Single and combined changes in a nanobody against a DUF192 domain protein

The target is a DUF192 domain-containing protein from Halobacteriovorax, and the binder is a nanobody (VHH). The structures and the binding effects described here are all computed predictions; nothing has been measured.

Target sequence: MIKFITHKTPMLIKNVILISLFLACGASSATEAGIFKGRKYVVLSTSEGKEIQTVLAISEKNKNQGLSGIKKKSFKKNHAMLFHYKKDGMRKFWMPNTYFDLDIFFLDAKLEVKYVERNVPHHPGFSEPPAIYRTKVYFSRHVLEMRSDSDLARKIKPGHKLNLKKGFFP

Starting nanobody: QVQLVESGGGLVQAGGSLRLSCAASGSIARIMAIGWYRQAPGKERELVAAIIFRDRKTYYADSVKGRFTISRDNAKNTVYLQMNSLKPEDTAVYYCAAMLWGDTYEYWGQGTQVTVSS

This is the structural model for those sequences.
Amino acid sequence: MIKFITHKTPMLIKNVILISLFLACGASSATEAGIFKGRKYVVLSTSEGKEIQTVLAISEKNKNQGLSGIKKKSFKKNHAMLFHYKKDGMRKFWMPNTYFDLDIFFLDAKLEVKYVERNVPHHPGFSEPPAIYRTKVYFSRHVLEMRSDSDLARKIKPGHKLNLKKGFFP
Amino acid sequence: QVQLVESGGGLVQAGGSLRLSCAASGSIARIMAIGWYRQAPGKERELVAAIIFRDRKTYYADSVKGRFTISRDNAKNTVYLQMNSLKPEDTAVYYCAAMLWGDTYEYWGQGTQVTVSS
Repeated sequence: MIKFITHKTPMLIKNVILISLFLACGASSATEAGIFKGRKYVVLSTSEGKEIQTVLAISEKNKNQGLSGIKKKSFKKNHAMLFHYKKDGMRKFWMPNTYFDLDIFFLDAKLEVKYVERNVPHHPGFSEPPAIYRTKVYFSRHVLEMRSDSDLARKIKPGHKLNLKKGFFP
Repeated sequence: QVQLVESGGGLVQAGGSLRLSCAASGSIARIMAIGWYRQAPGKERELVAAIIFRDRKTYYADSVKGRFTISRDNAKNTVYLQMNSLKPEDTAVYYCAAMLWGDTYEYWGQGTQVTVSS
């Protein structure tokens, strides 16, 4: 008998509150194109008023897909993906099938940054070795991902609160 | 691989106390954190307390702060949840979950029922 632990053995990954895979989305950088097309999104801002075009990953499918397969040109320096959770949890993230480094922000329910991991290395494809980096475990509500080479992302620090400027935040 | 076994649940009067245990076996050296979750009937599972093993940082949900205490006995590979001043709304199945270094998913126990009567 062949025991395939297929990667779609959903029982082991069902509680993906702490684990994410990413979906390819190859469209343009406009909010109605690329990773935003057909997706819920908001505009967040920093205290200085800098705007962040933020696609929401709400469903387990969208959280599992994340930024997987997304090309750098399709995810601009003022773009973000917010992994939305209804409850606080233990968060550990990894970035299989990614093509640019990310800063990963761990946010509370009020969108205050509690923790950040900077320059989290990308990993083309799903194969290990080489090992896919996993973050430390953090306690947070939401998780926000931005490009590491974004000057905007580098100015966002623990203690900063992001404000909802546009859209519906669930 | 890790196996987690919860114990210490039961029926208790409001205002009472219980101590839950989460005993870990298997690849325990790789455990980074253990959290206690609860799920009441018709509700989503929620994290109520957690501890990071390396630095002992803890988390408590607002609904249990000051009443619940998470602790760890390294010698016994067991994490405890001391639950004081219990309320009927604390009634739930309580689960422990472990996050291991190198794995992409949590390991879950089978759960233990806590019932708080008024």

Numbering runs sequentially along each chain, so it won't match Kabat. In the starting model, the nanobody sits over a greasy patch on the target, made of M90, V137 and F139, with lysines around it. From CDR1, M32 and A33 lie against V137. From CDR2, A50 and I52 cover F139, and Y59 touches it while hydrogen-bonding to D88. From CDR3, M99 reaches M90, K92 and V137, while T104 rests on W94. The framework joins in too: Y37 meets M90, L47 covers D88 and G89, and E44 forms a salt bridge with K86. This design is the first baseline.

1. Incorporating M32K is predicted to reduce affinity, by a plain margin. M32 is in CDR1, where its side chain lies on the target's K136 and V137. K32 only grazes T135 and K136, the binder shifts, and neighboring A33 loses V137. E44 does pick up contact with K87. A likely reason is charge: a lysine here swaps a greasy contact for a positive group beside a positive K136. The baseline stays the starting design.

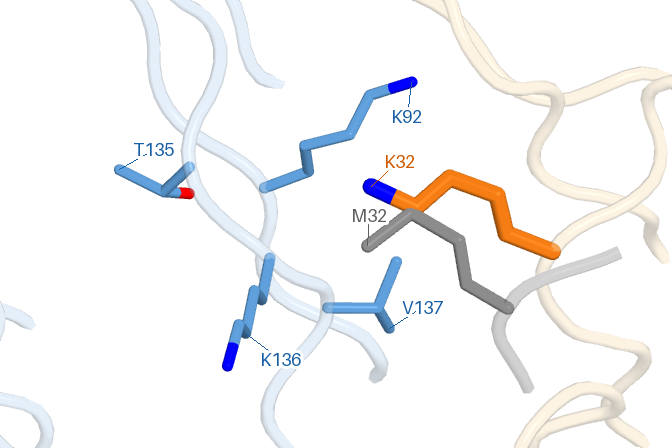
Close-up of M32K with target residues K92, T135, K136 and V137; the old side chain is gray, the new one orange and the target blue. These views use one predicted model apiece and draw its polar contacts as dashes; the description keeps to bonds found in a majority of the models.

2. Checked M99I in silico; it looks like a binder upgrade, of plain size. Position 99 is in CDR3, against the target's M90, K92 and V137. I99 touches the same three residues, so the change trades one greasy side chain for another. The binder shifts a little, and M32 now also reaches K92. The contacts don't fully explain the gain, though isoleucine's branched, less floppy shape may suit the spot. M99I is carried forward in the new baseline.

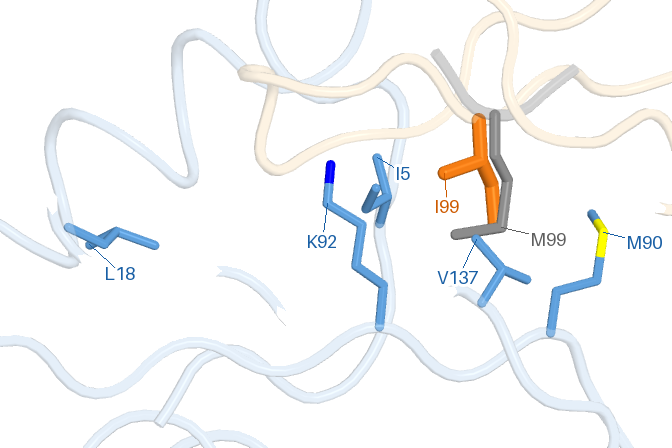
Close-up of M99I with target residues I5, L18, M90, K92 and V137.

3. Here's what M32W/Y59H/T104L is predicted to do to this binder: it lowers affinity, by a large margin. In the baseline, M32 (CDR1) lies on K92, K136 and V137, Y59 (CDR2) hydrogen-bonds to D88 and covers F139, and T104 (CDR3) rests on W94. With all three changed, the model no longer places the binder reliably, so there are no new contacts to read. Three separate anchor points change at once, and nothing here says which matters most. The baseline is unchanged.

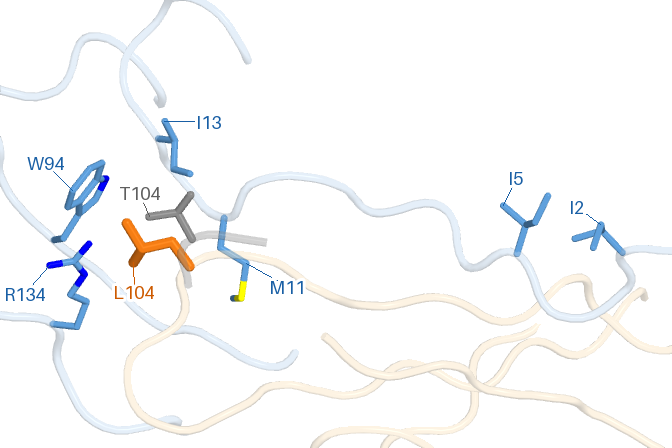
Close-up of T104L with target residues I2, I5, M11, I13, W94 and R134.

4. Incorporating K57V/I99Y/T104I is predicted to reduce affinity, again by a large margin. K57, in CDR2, only skims Y115 and F139 beforehand. I99 and T104, both in CDR3, do more: I99 touches M90, K92 and V137, and T104 touches W94. The variant has no trustworthy placement on the target. Tyrosine is much larger than isoleucine, so crowding at 99 is a reasonable suspicion, but the other two changes can't be cleared. The baseline holds.

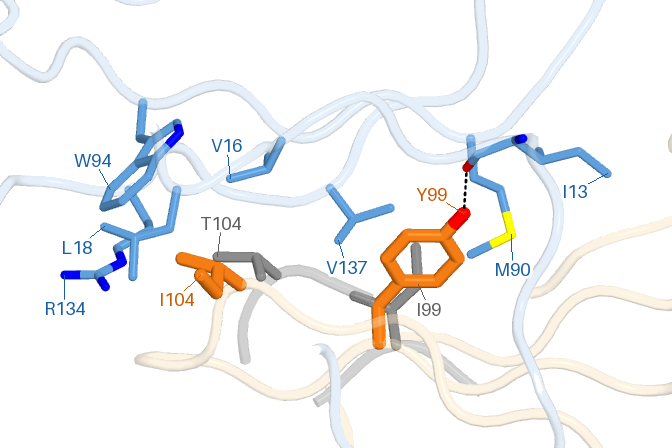
Close-up of T104I and I99Y with target residues I13, V16, L18, M90, W94, R134 and V137.

5. Checked I52S/Y59N in silico; it looks like a binder downgrade, of plain size. Both positions are in CDR2. S52 still touches F139, as I52 does. N59 keeps F139 but gives up D88 entirely, both the hydrogen bond and the contact around it, and the binder shifts. The loss of Y59's hold on D88 is the most visible difference and probably contributes, although the pair doesn't separate the two changes. The baseline stays put.

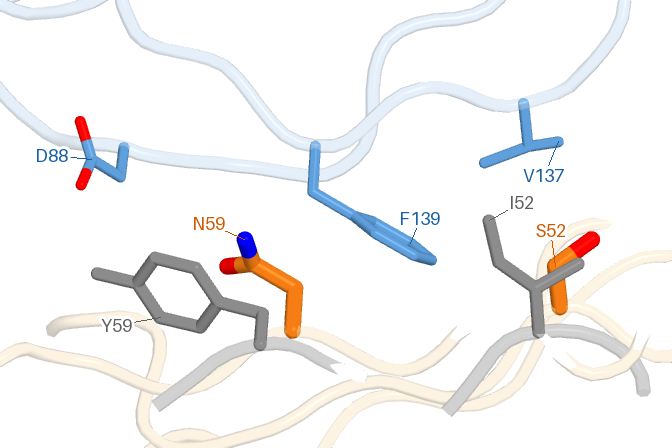
Close-up of Y59N and I52S with target residues D88, V137 and F139.

6. Here's what W101R/G102L is predicted to do to this binder: it raises affinity, plainly. These are neighbors in CDR3. W101 merely skims K92, and so does R101. G102 sits loosely near K92 and R134, whereas L102 makes a hydrogen bond to R134 through its own backbone. M32 loses its touch on K92 in exchange. That extra hydrogen bond may help, but the changes arrive together, so neither earns the credit alone. Both join M99I in the new baseline.

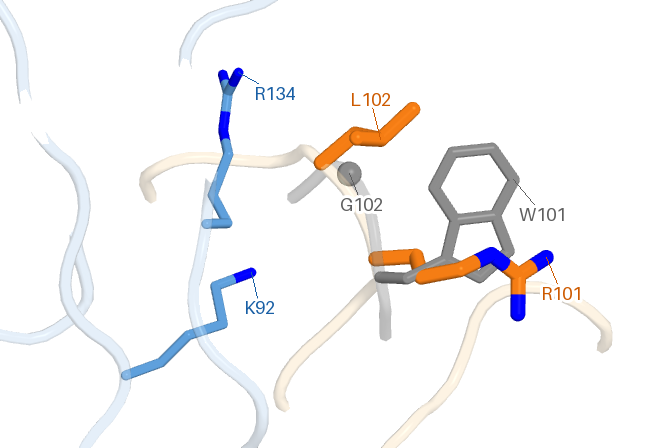
Close-up of G102L and W101R with target residues K92 and R134.

7. Incorporating Y59L is predicted to reduce affinity, by a plain margin. This one tests CDR2 position 59 by itself. L59 still covers D88 and F139 and adds G89, but it can't make the tyrosine's hydrogen bond to D88. The binder also shifts: A33 leaves V137 and E44 drops its salt bridge with K86, while I52 gains V137 and R101 gains a backbone hydrogen bond to K92. Leucine is greasy but not aromatic, and that flat ring may be part of what is missed. The baseline is kept.

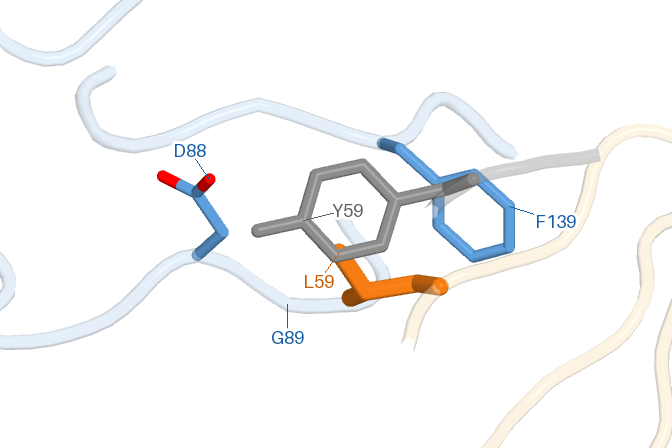
Close-up of Y59L with target residues D88, G89 and F139.

8. Checked A50I/I51H in silico; it looks like a severe binder downgrade. A50 and I51 sit side by side in CDR2. A50 is a small residue lying directly on M90 and F139, and I51 just brushes F139. With both changed, the model finds no placement it can stand behind. A larger side chain at 50 could well push the surfaces apart, but I51H may share the blame. The baseline doesn't move.

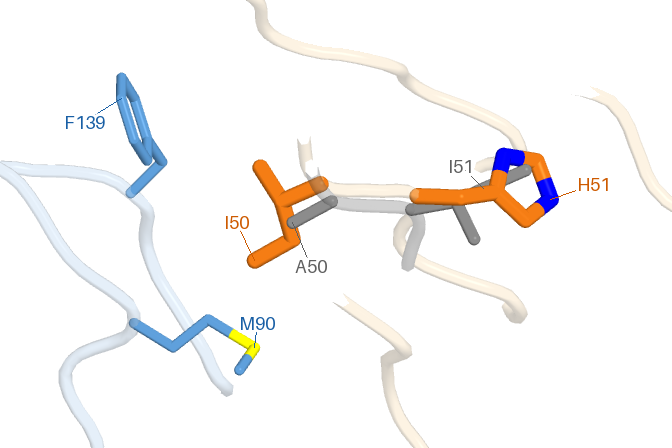
Close-up of A50I and I51H with target residues M90 and F139.

9. Here's what L100V/T104V is predicted to do to this binder: it keeps affinity about unchanged. Both positions are in CDR3. L100 holds K92 through a backbone hydrogen bond, and V100 keeps it. T104 rests on W94, and V104 does the same. The binder shifts, but the listed contacts at these two positions survive, which fits the flat result. With no gain, the baseline remains as it is.

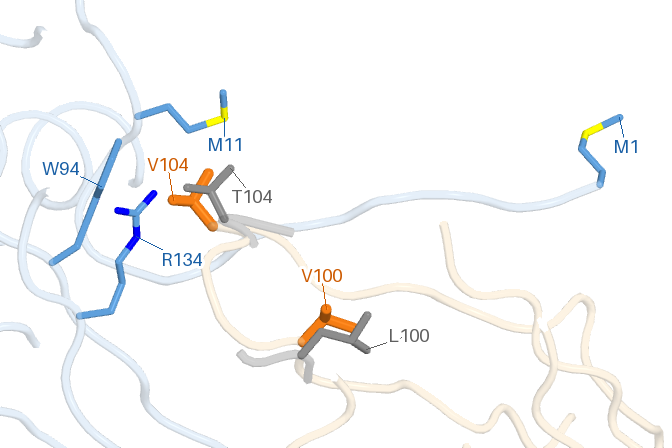
Close-up of T104V and L100V with target residues M1, M11, W94 and R134.

10. Incorporating I34Y/E106I is predicted not to alter affinity much either way. I34, in CDR1, skims M90 before and after the change. E106, in CDR3, rests on T6, while I106 leaves it and just grazes M90. Elsewhere, Y37 gains G89 and a side-chain hydrogen bond to the backbone of M90, M32 trades K136 for K92, and Y59 loses its packing against D88. Gains and losses seem to offset each other. The baseline stays.

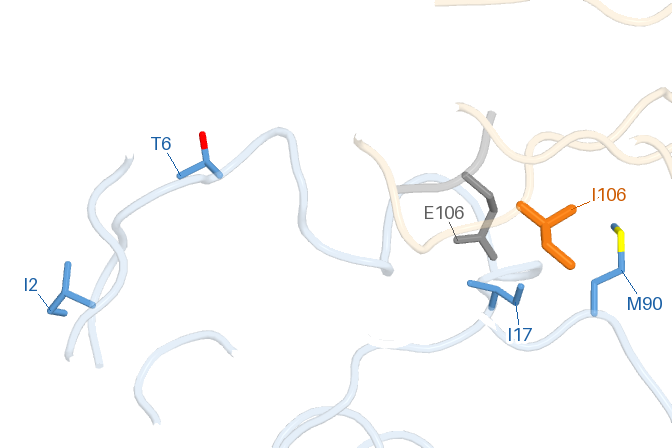
Close-up of E106I with target residues I2, T6, I17 and M90.

11. Checked G35E/I52V in silico; it looks like a binder downgrade, and a large one. G35, in CDR1, sits close to M90 with no side chain of its own, and I52, in CDR2, covers F139. The variant has no dependable placement. I52V is a mild trim of one greasy side chain, so the bulk and charge of glutamate at 35 look like the likelier problem, though this pair can't prove it. The baseline is unchanged.

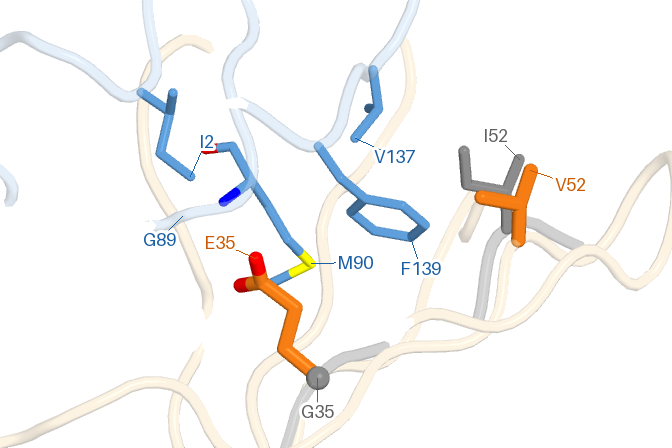
Close-up of I52V and G35E, with the variant laid onto the earlier design's pose, and target residues I2, G89, M90, V137 and F139.

12. Here's what M32L is predicted to do to this binder: it keeps affinity about unchanged. Back at CDR1 position 32, the baseline methionine touches K136 and V137. L32 keeps V137 and lets go of K136, with a small readjustment of the binder. One greasy side chain stands in for another, and the V137 contact may be what keeps things level. The baseline stays with methionine.

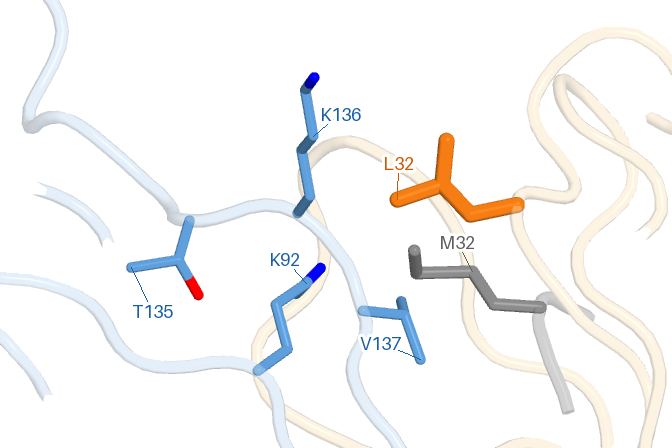
Close-up of M32L with target residues K92, T135, K136 and V137.

13. Incorporating G35V is predicted to reduce affinity, by a large margin. This time CDR1 position 35 changes alone. V35 still only skims M90, but its surroundings suffer: Y37 loses M90, A33 loses V137, E44 loses its salt bridge with K86, and R54 ends up near K136, positive against positive. L47 gains F139 and I52 gains M90, which isn't enough. The simplest inference is size, since even a modest side chain here seems to displace the binder. The baseline is kept.

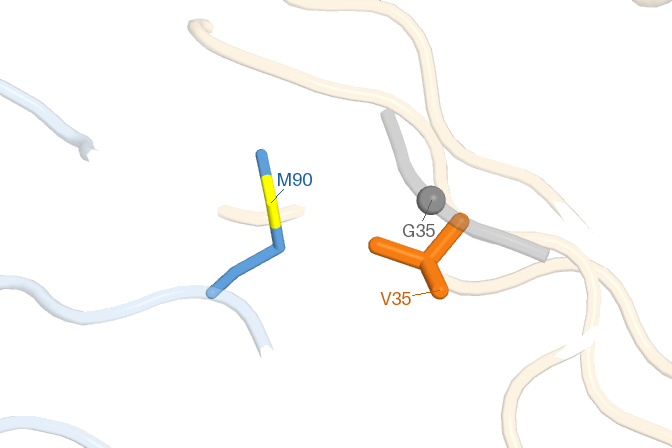
Close-up of G35V with target residue M90.

14. Checked A33S/I99L in silico; it looks like a binder downgrade, of plain size. S33, in CDR1, still touches V137 as A33 does. L99, in CDR3, keeps M90 and V137 but loses K92, and the binder shifts. Leucine is the same size as isoleucine but branches differently, so shape at 99 may matter. Still, the serine also puts a polar group against a greasy residue, and the two effects aren't separated. The baseline holds.

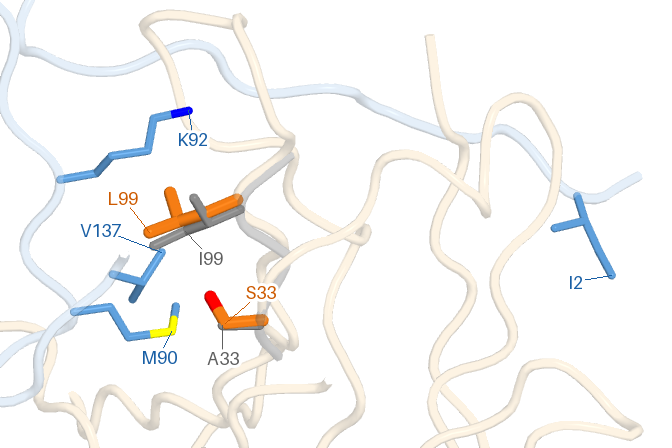
Close-up of I99L and A33S with target residues I2, M90, K92 and V137.

15. Here's what I52S/Y59F/Y105I is predicted to do to this binder: it keeps affinity about unchanged. In CDR2, S52 stays on F139, and F59 stays on D88 and F139 but loses the hydrogen bond to D88. In CDR3, Y105 rests on K8, while I105 has no lasting contact. E44 loses its salt bridge with K86, and L102 gains R134. Phenylalanine keeps the aromatic ring, which may be why this set fares better than Y59L did. The baseline remains.

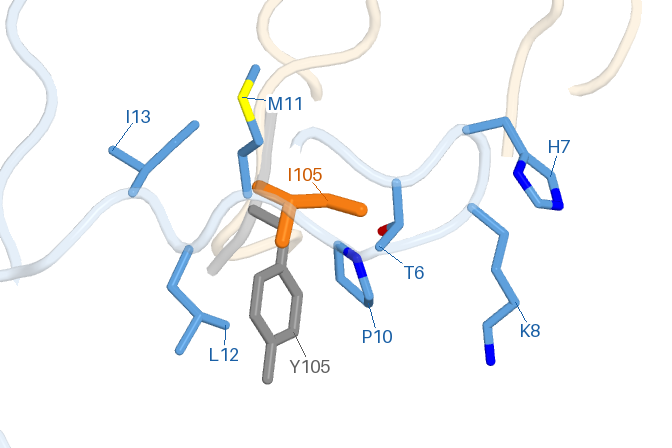
Close-up of Y105I with target residues T6, H7, K8, P10, M11, L12 and I13.

16. Incorporating R101Y/E106D is predicted to reduce affinity, by a plain margin. Both are CDR3 positions. R101 just skims K92, while Y101 gains a backbone hydrogen bond to it. E106 rests on T6, and the shorter D106 only brushes K8 and L12. Losing T6 is a weak explanation, because E106I loses it too at little cost. The contacts don't really account for this result. The baseline is unchanged.

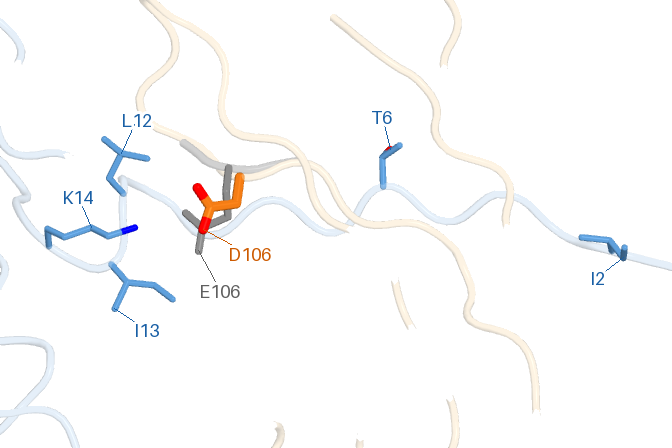
Close-up of E106D with target residues I2, T6, L12, I13 and K14.

17. Checked M32E/T104V/Y105H in silico; it looks like a binder upgrade, of plain size. In CDR1, E32 forms a salt bridge with K92, hydrogen-bonds through its side chain to the backbone of V137, and still touches V137, though K136 is lost. In CDR3, V104 covers K92 and F93 as well as W94, while H105 drops K8. Y37 gains a hydrogen bond to the backbone of M90, and L100 and D103 lose their backbone ones to K92. Negative E32 among lysines is a plausible driver, but the three changes come as a set. All three go into the new baseline.

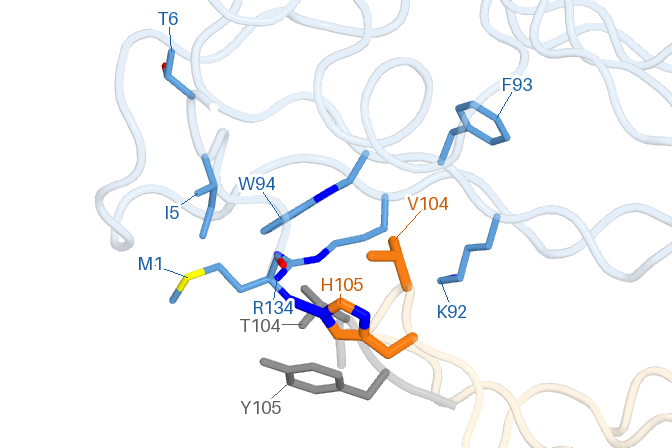
Close-up of T104V and Y105H with target residues M1, I5, T6, K92, F93, W94 and R134.

18. Here's what G35F/I51P is predicted to do to this binder: it lowers affinity, by a large margin. F35, in CDR1, now presses on M90, and P51, in CDR2, brushes M90 rather than F139. Y37 loses M90 altogether, including the hydrogen bond, and A33 loses V137. R54 picks up Y115, K136 and the backbone of V137, without rescuing the prediction. Bulk at 35 again seems to crowd out better contacts, with I51P as a possible accomplice. The baseline stands.

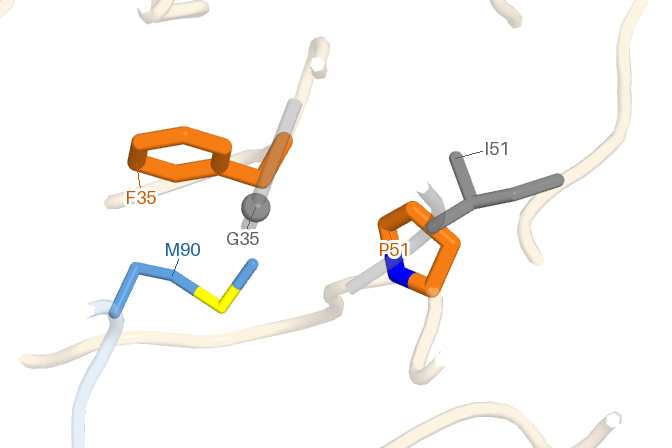
Close-up of G35F and I51P with target residue M90.

The overall best is therefore the baseline from variant 17, carrying M32E, M99I, W101R, G102L, T104V and Y105H. It is predicted to bind far better than the starting design, with a confidently modelled interface.

Final nanobody: QVQLVESGGGLVQAGGSLRLSCAASGSIARIEAIGWYRQAPGKERELVAAIIFRDRKTYYADSVKGRFTISRDNAKNTVYLQMNSLKPEDTAVYYCAAILRLDVHEYWGQGTQVTVSS

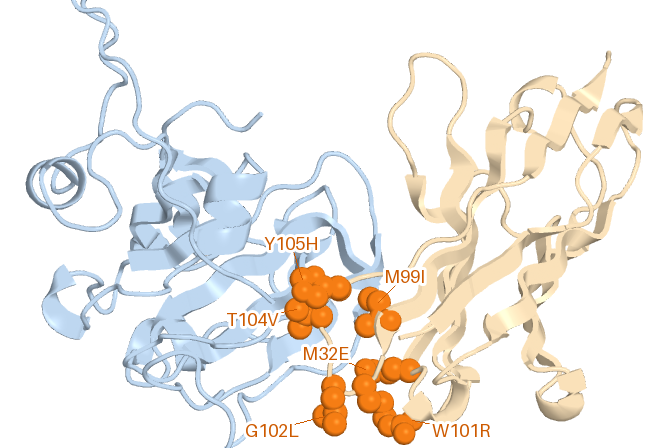
The whole final complex, with the target pale blue, the binder pale orange and the side chains that differ from the start shown as orange spheres.

So what does this target want from a binder? The predictions favor a compact, greasy center against M90, V137 and F139. Isoleucine at 99 does best there; leucine and tyrosine appear only in weaker combinations. A33 and A50 are small residues that fit closely, and the one variant enlarging A50 fails, though I51H came with it. I52 covers F139, yet serine is tolerated in one combination, so that position looks less strict.

Around that center, the lysines favor negative partners. E44 pairs with K86, and E32 pairs with K92 in the best design, while lysine at 32 is predicted to hurt. Methionine and leucine at 32 come out about equal. At 59, an aromatic side chain that covers D88 and F139 looks best: tyrosine adds a hydrogen bond, and phenylalanine gets by in a combination, but leucine is worse alone. Valine at 104 suits W94 and its neighbors, at no predicted cost.

The clearest thing to avoid is any side chain at G35. Valine alone is predicted to be very damaging, and glutamate and phenylalanine do just as badly in pairs. The benefit of W101R/G102L is best treated as a joint one until each change is tested alone.